The target is a putative zinc ribbon domain-containing protein from Bacillota.

Target sequence: MKKYKNCQSCGMPFSKDAKDGGTEKNGEKSTRYCSHCYENGAFTLPHITVDGMKQIVENKIVSFGFPRFLSKFFTRSIHKLERWSGTPNKTKRL

Starting nanobody, numbered sequentially along the chain: QVQLQESGGGLVQPGGSLRLSCAASGFTLKDYFMNWVRQAPGEGREWVSSIDPSGGNTYYADSVKGRFTIARDNVKNTLYLLMDSLKSDDTAVYYCARMRLGPDDFSYDVPSWGQGTQVTVSS

Backbone model:
Amino acid sequence: MKKYKNCQSCGMPFSKDAKDGGTEKNGEKSTRYCSHCYENGAFTLPHITVDGMKQIVENKIVSFGFPRFLSKFFTRSIHKLERWSGTPNKTKRL
Amino acid sequence: QVQLQESGGGLVQPGGSLRLSCAASGFTLKDYFMNWVRQAPGEGREWVSSIDPSGGNTYYADSVKGRFTIARDNVKNTLYLLMDSLKSDDTAVYYCARMRLGPDDFSYDVPSWGQGTQVTVSS
Repeated sequence: MKKYKNCQSCGMPFSKDAKDGGTEKNGEKSTRYCSHCYENGAFTLPHITVDGMKQIVENKIVSFGFPRFLSKFFTRSIHKLERWSGTPNKTKRL
Repeated sequence: QVQLQESGGGLVQPGGSLRLSCAASGFTLKDYFMNWVRQAPGEGREWVSSIDPSGGNTYYADSVKGRFTIARDNVKNTLYLLMDSLKSDDTAVYYCARMRLGPDDFSYDVPSWGQGTQVTVSS
């Protein structure tokens, strides 16, 4: 059961995550984090900064063929996600 | 369900013109960054043009600037690419793509894509 429409680490919509979320230690699906960001109860990149996450997302968008200047529109609100802000944020909740 | 359906492609001679259409359903087109991206055989995807949701700003790759025009009809929920002065280098499958760039949303992994429409420019 998801608490948000999107991953609270990278912003990816759960509807786009083929694995329907990352995994907790007990194997259950995360309610907050996608399969790219979260595995076995821990972040896959536990020490990355919010700026580092922005860079990863921007690089992925560029890999789809988009220019880098447009990719920044997709990352402007990453700092508001729960992983980085420490509080529930304005991203769409379910 | 989000759906994008491109049409209007075809075979044209160099210097010719085409209008591509992308009919959108399952979402309100004006609320998103909408994009045209093309892919020639054996190449990666190449961004062509975008139109943003607010302000109606348009953006073009240098390779198409002055020749292509992106347009949006919010009543018909349809995106257009008006292509003039076509060159052989413009030969590609053209995709309409929605980026999830609403006020509080973004897309990370997979933009929503249509199936593409083939444009072939040959003498």

All structures and outcomes here are computed predictions, not laboratory measurements.

## Trial 1: Y108W

What is the likely effect of Y108W, in the binder's CDR3?

Prediction: Likely a gain in binding over the starting design.

The tyrosine rests against target C10, M12, V57 and K60. Tryptophan keeps the last three, hydrogen-bonds to the C10 backbone, and also reaches target G11, I61, F64 and F74. Its larger ring probably fills this mostly hydrophobic pocket better while offering an NH to the backbone. This variant becomes the incumbent, the best design so far and the base for the next trial.

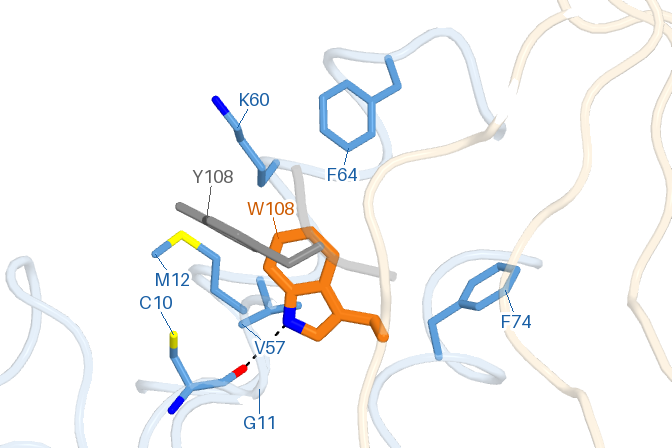
Y108W near target C10, M12, V57 and F74, with the old side chain in gray, the new in orange and target residues in blue. Dashes in these pictures mark polar contacts in a single prediction; only those that persist from model to model count as bonds in the text.

## Trial 2: N35T/R100S/F106T

Is binding preserved, improved or reduced following N35T/R100S/F106T?

Prediction: Preserved, at about the same level.

In CDR1, T35 meets target F66 as asparagine does, and in CDR3, position 100 still only grazes target F74. T106 gives up target N89 and T91 but hydrogen-bonds to N6. Binder D109 gains a salt bridge with target K16, while binder S107 loses its bond to target N6 and W108 its contact with target I61. These changes may cancel out. The incumbent stays.

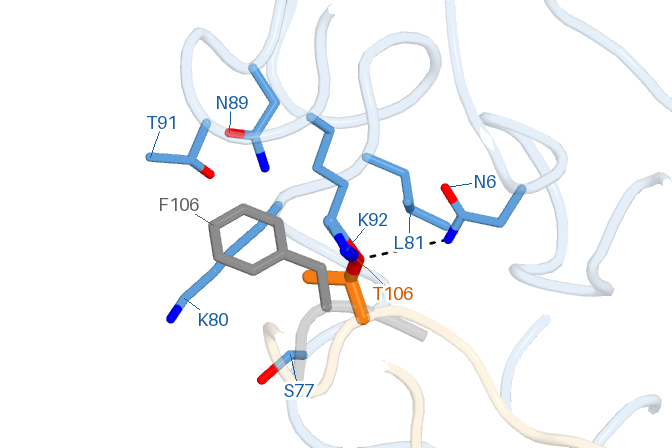
F106T among target N6, K80, N89 and T91.

## Trial 3: N35F/W108F/D109V

Does N35F/W108F/D109V help or compromise recognition of the target?

Prediction: Recognition is compromised.

Binder F35 still touches target F66, but F108 retains only M12 from the target pocket, and V109 loses the aspartate's contact with target P13. Framework W47 also parts from target F66. The emptier pocket is a plausible cause, though the three substitutions cannot be judged separately. None is kept.

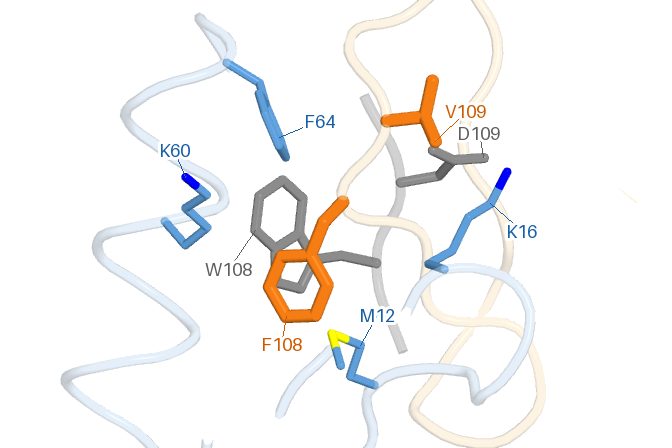
W108F/D109V with target M12, K16, K60 and F64.

## Trial 4: D52M/M99L/F106G

What does D52M/M99L/F106G do to affinity for the target?

Prediction: It raises it.

In CDR2, D52 has no steady partner, whereas methionine lies against target F73. In CDR3, L99 keeps target F66 and F74 but no longer reaches I61. G106 exchanges the ring's contacts with target K80, N89 and T91 for a backbone-to-backbone hydrogen bond with S77, and binder D104 gains bonds to target S77 and K80. Removing the ring may let the loop settle closer, and methionine should suit an aromatic neighbor better than aspartate does. All three enter the incumbent, with their individual contributions unknown.

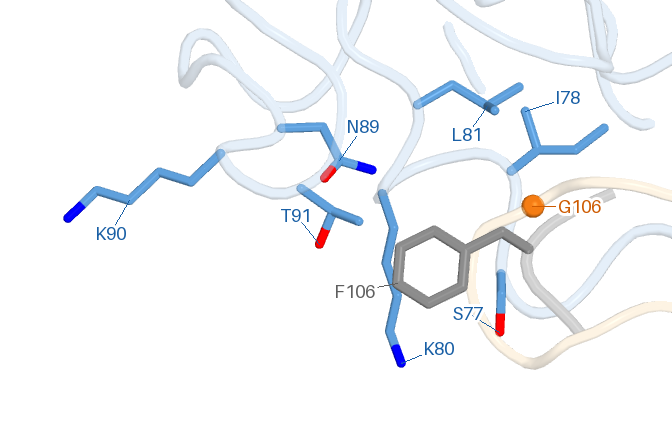
F106G beside target S77, K80, N89 and T91.

## Trial 5: L99K

Does L99K tend to improve or spoil binding?

Prediction: It tends to spoil it severely.

Binder L99 sits against target F66 and F74. With lysine, the complex has no reliable predicted arrangement, so there are no new contacts to read. Burying a positive charge between two nonpolar rings is probably too costly. Leucine stays.

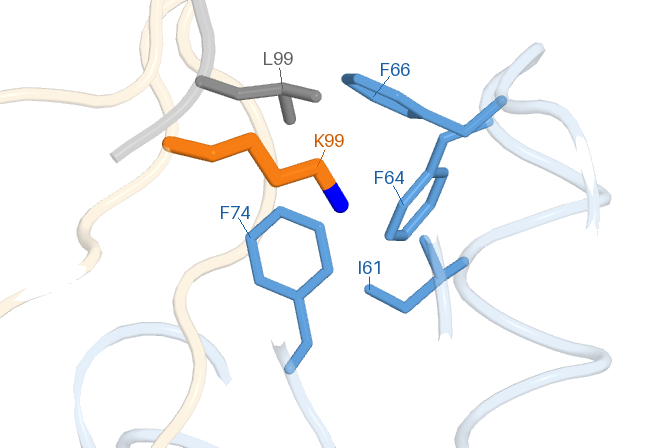
L99K with target I61, F64, F66 and F74.

## Trial 6: N35V

What is the likely effect of N35V, in CDR1?

Prediction: Likely a loss in binding.

Both side chains touch target F66, but with valine, binder W47 loses that ring and binder L101 loses target F74. Small shifts in neighboring packing may be responsible. Branching alone is a doubtful explanation, since the similarly shaped threonine is part of the neutral combination in trial 2. The incumbent keeps N35.

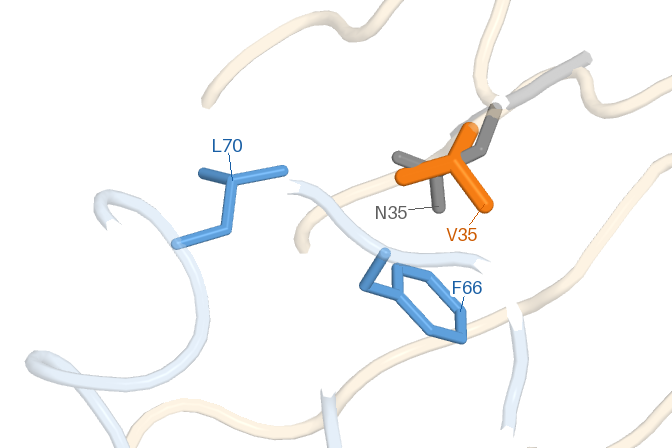
N35V next to target F66 and L70.

## Trial 7: L99I/D104Y/G106Y

Is binding preserved, improved or reduced following L99I/D104Y/G106Y, all in CDR3?

Prediction: Reduced.

I99 retains target F66 and F74. Y104 merely brushes target T91, losing the aspartate's bonds to target S77 and K80, and Y106 leans on S77 without glycine's backbone bond. The binder shifts, and its W108 loses a backbone bond to target N6. Two added rings may crowd the loop, although isoleucine could also contribute. The incumbent stands.

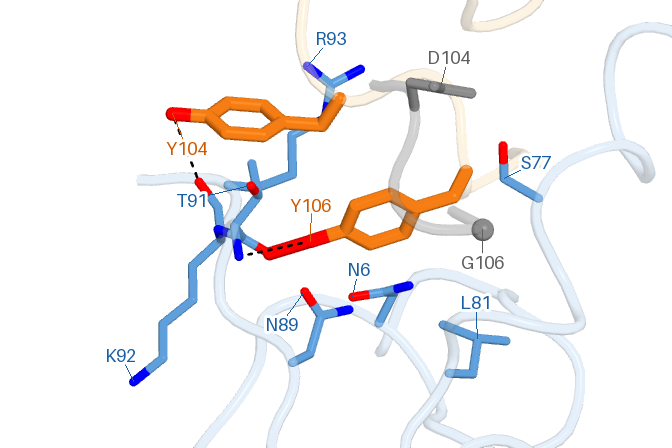
D104Y/G106Y among target N6, S77, L81 and T91.

## Trial 8: D104Y

Does D104Y alone help or compromise recognition?

Prediction: Recognition is compromised.

Binder D104 hydrogen-bonds to target S77 and forms both a salt bridge and a backbone bond with target K80. Tyrosine keeps only the backbone bond. This isolates one part of the previous trial and suggests that a small acid suits this polar, positively charged patch better than a bulky neutral ring. D104 remains.

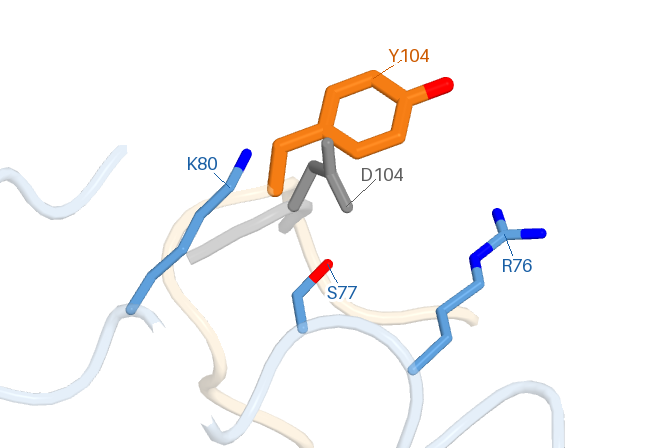
D104Y beside target R76, S77 and K80.

## Trial 9: W108L

What does W108L do to affinity for the target?

Prediction: It reduces it.

Leucine still meets target G11, M12, V57 and F74, and keeps the backbone bond with G11. It loses target I61 and the hydrogen bonds to N6 and C10. Hydrophobic character alone seems insufficient here, as leucine has neither the indole's reach nor its NH. Tryptophan is retained.

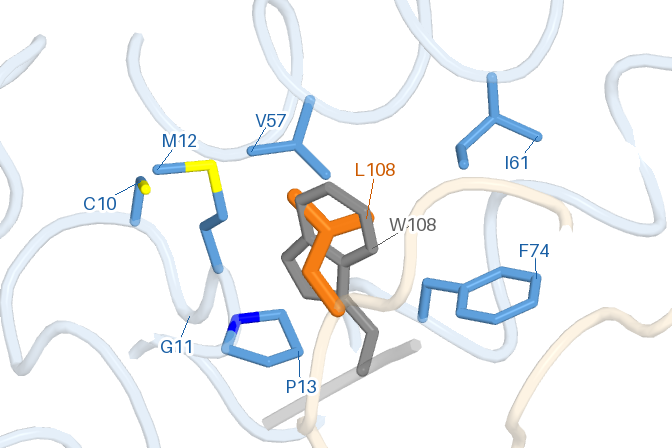
W108L among target C10, G11, M12, V57, I61 and F74.

## Trial 10: V110L

Does V110L, in CDR3, tend to improve or spoil binding?

Prediction: It tends to improve it.

Valine and leucine both lie against target K16 and F64, so the contacts do not explain the gain. The longer side chain may fit more snugly against the lysine's hydrocarbon stem and the phenyl ring. L110 joins the incumbent.

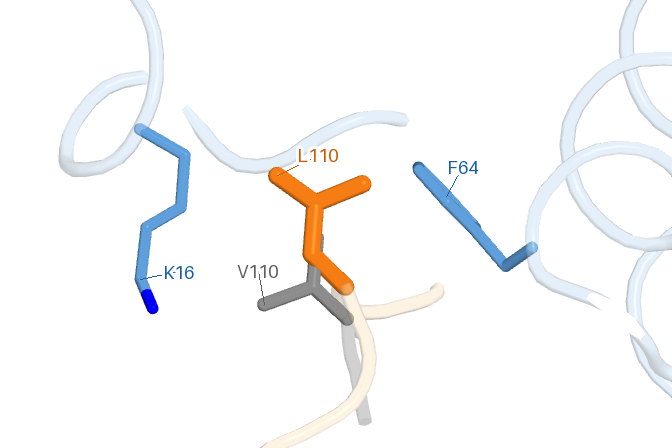
V110L with target K16 and F64.

## Trial 11: L29V/F33I/L101Y

What is the likely effect of L29V/F33I/L101Y?

Prediction: Likely a gain in binding.

In CDR1, position 29 has no steady target contact before or after, and I33 keeps target L70 while releasing F73. In CDR3, Y101 meets target F73 and F74 as leucine does, perhaps with better ring-to-ring packing. Binder P103 gains a backbone bond to target S77, and binder D109 a salt bridge with target K16. Meanwhile, binder D104 loses a salt bridge with target R76 and its bond to S77. No single substitution can be credited, and all three are carried forward.

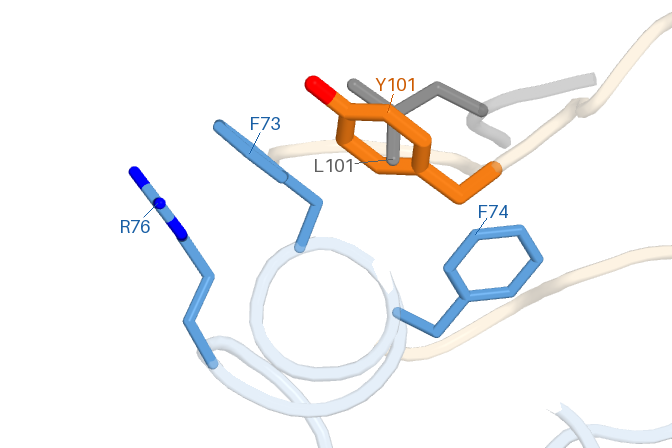
L101Y beside target F73, F74 and R76.

## Trial 12: Y59R/G106S/S107E

Is binding preserved, improved or reduced following Y59R/G106S/S107E?

Prediction: Greatly reduced.

In CDR2, R59 still touches target F69. In CDR3, where glycine makes only glancing contacts, S106 meets target S77 and forms a backbone bond to target N6. E107 keeps N6 and adds target P13. However, binder D105 and W108 lose backbone bonds to target N89 and N6 respectively, and binder Y101 loses target F74. The new contacts may come at the cost of the loop's overall fit, though no one substitution is isolated. All three are dropped.

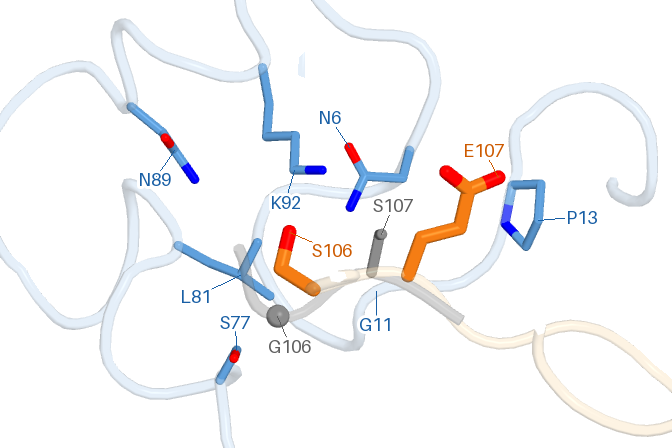
G106S/S107E near target N6, P13, S77 and N89.

## Trial 13: W108F

Does W108F alone help or compromise recognition?

Prediction: Recognition is severely compromised.

Phenylalanine keeps the backbone bonds to target N6 and G11 and most of the packing, but loses target I61 and the C10 hydrogen bond. Binder P103 and D109 also lose their links to target S77 and K16, although binder D104 regains S77. Tyrosine, leucine and phenylalanine all lack the C10 bond, suggesting that the indole's NH matters along with its size. W108 stays.

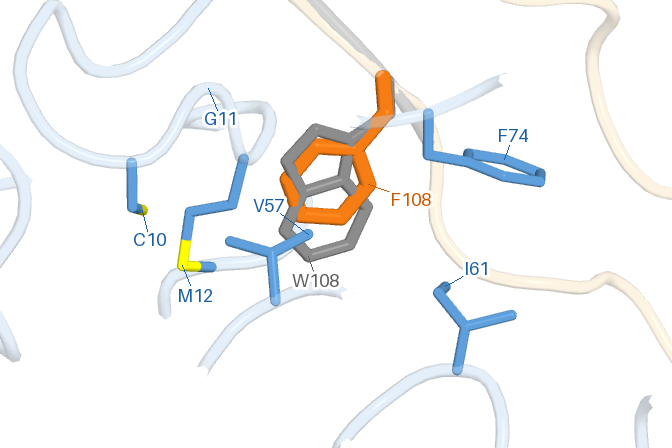
W108F among target C10, G11, M12, V57, I61 and F74.

## Trial 14: R100A/D104E/L110P

What does R100A/D104E/L110P, all in CDR3, do to affinity?

Prediction: It reduces it sharply.

A100, like arginine, only skims target F74. E104 replaces a backbone bond to target K80 with a salt bridge. P110 keeps target K16 and F64 and adds P13, while neighboring binder D109 loses its salt bridge with K16. These modest changes do not readily explain so large a drop, though proline may strain the loop. The incumbent is unchanged.

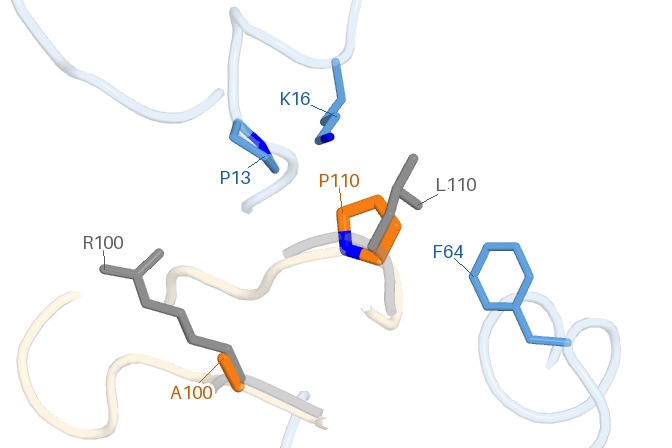
R100A/L110P with target P13, K16 and F64.

## Trial 15: L99I

Does L99I alone tend to improve or spoil binding?

Prediction: It tends to spoil it badly.

Both isomers contact target F66 and F74, but their neighbors rearrange. Binder I33 moves from target L70 to F73, binder Y101 loses target F74, and binder P103 loses its bond to target S77. Isoleucine branches closer to the backbone, which may disturb a tightly fitted cluster. L99 is kept.

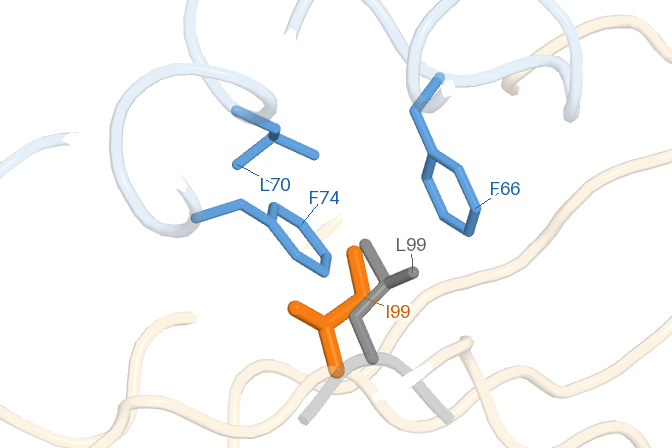
L99I beside target F66, L70 and F74.

## Trial 16: D105T

What is the likely effect of D105T, in CDR3?

Prediction: Likely a large loss in binding.

The aspartate lies against target K92, forms a salt bridge with it, and makes a backbone bond to target N89. Threonine manages only faint contacts. Binder Y101 also loses target F74, and binder W108 its bond to target N6. The charge pair probably helps hold the whole loop in place. D105 remains.

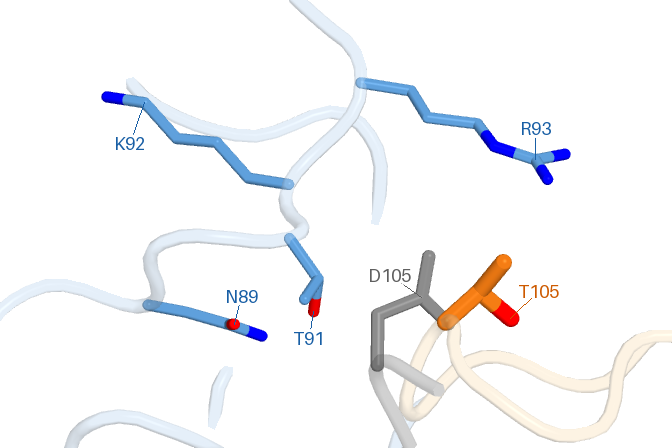
D105T near target N89, T91, K92 and R93.

## What the predictions favor

The best design is the incumbent from trial 11, which carries L29V/F33I/D52M/M99L/L101Y/F106G/Y108W/V110L and is predicted to bind far better than the starting nanobody.

Final sequence: QVQLQESGGGLVQPGGSLRLSCAASGFTVKDYIMNWVRQAPGEGREWVSSIMPSGGNTYYADSVKGRFTIARDNVKNTLYLLMDSLKSDDTAVYYCARLRYGPDDGSWDLPSWGQGTQVTVSS

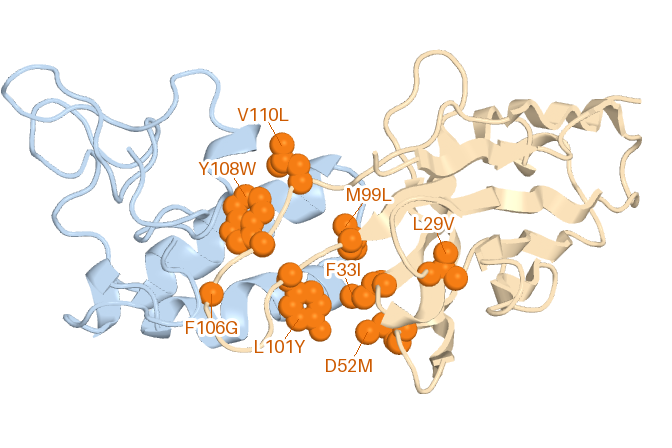
The whole final complex, with the target in pale blue, the binder in pale orange and side chains that differ from the start as orange spheres.

The predictions favor a closely fitted, largely hydrophobic surface over target F64, F66, F69, L70, F73 and F74. Binder N35, V37, W47, A97, P111 and W113 surround target F66, while binder I33, M52, Y59 and Y101 cover the adjoining helix. Single substitutions give the clearest preferences in the binder: tryptophan at 108, apparently to fill its pocket and bond to the target C10 backbone, leucine at 99 against the aromatic rings, and leucine over valine at 110.

Around this core, the predictions favor aspartate at binder 105, paired with target K92, and aspartate over tyrosine at 104. Glycine at 106 appears to suit the loop, though that evidence comes only from combined substitutions.

They disfavor lysine or isoleucine at binder 99, smaller side chains at 108, valine at 35, and the neutral replacements tried at 104 and 105. Even a conservative substitution that keeps its own partners can weaken predicted binding, so its neighbors' contacts deserve equal attention.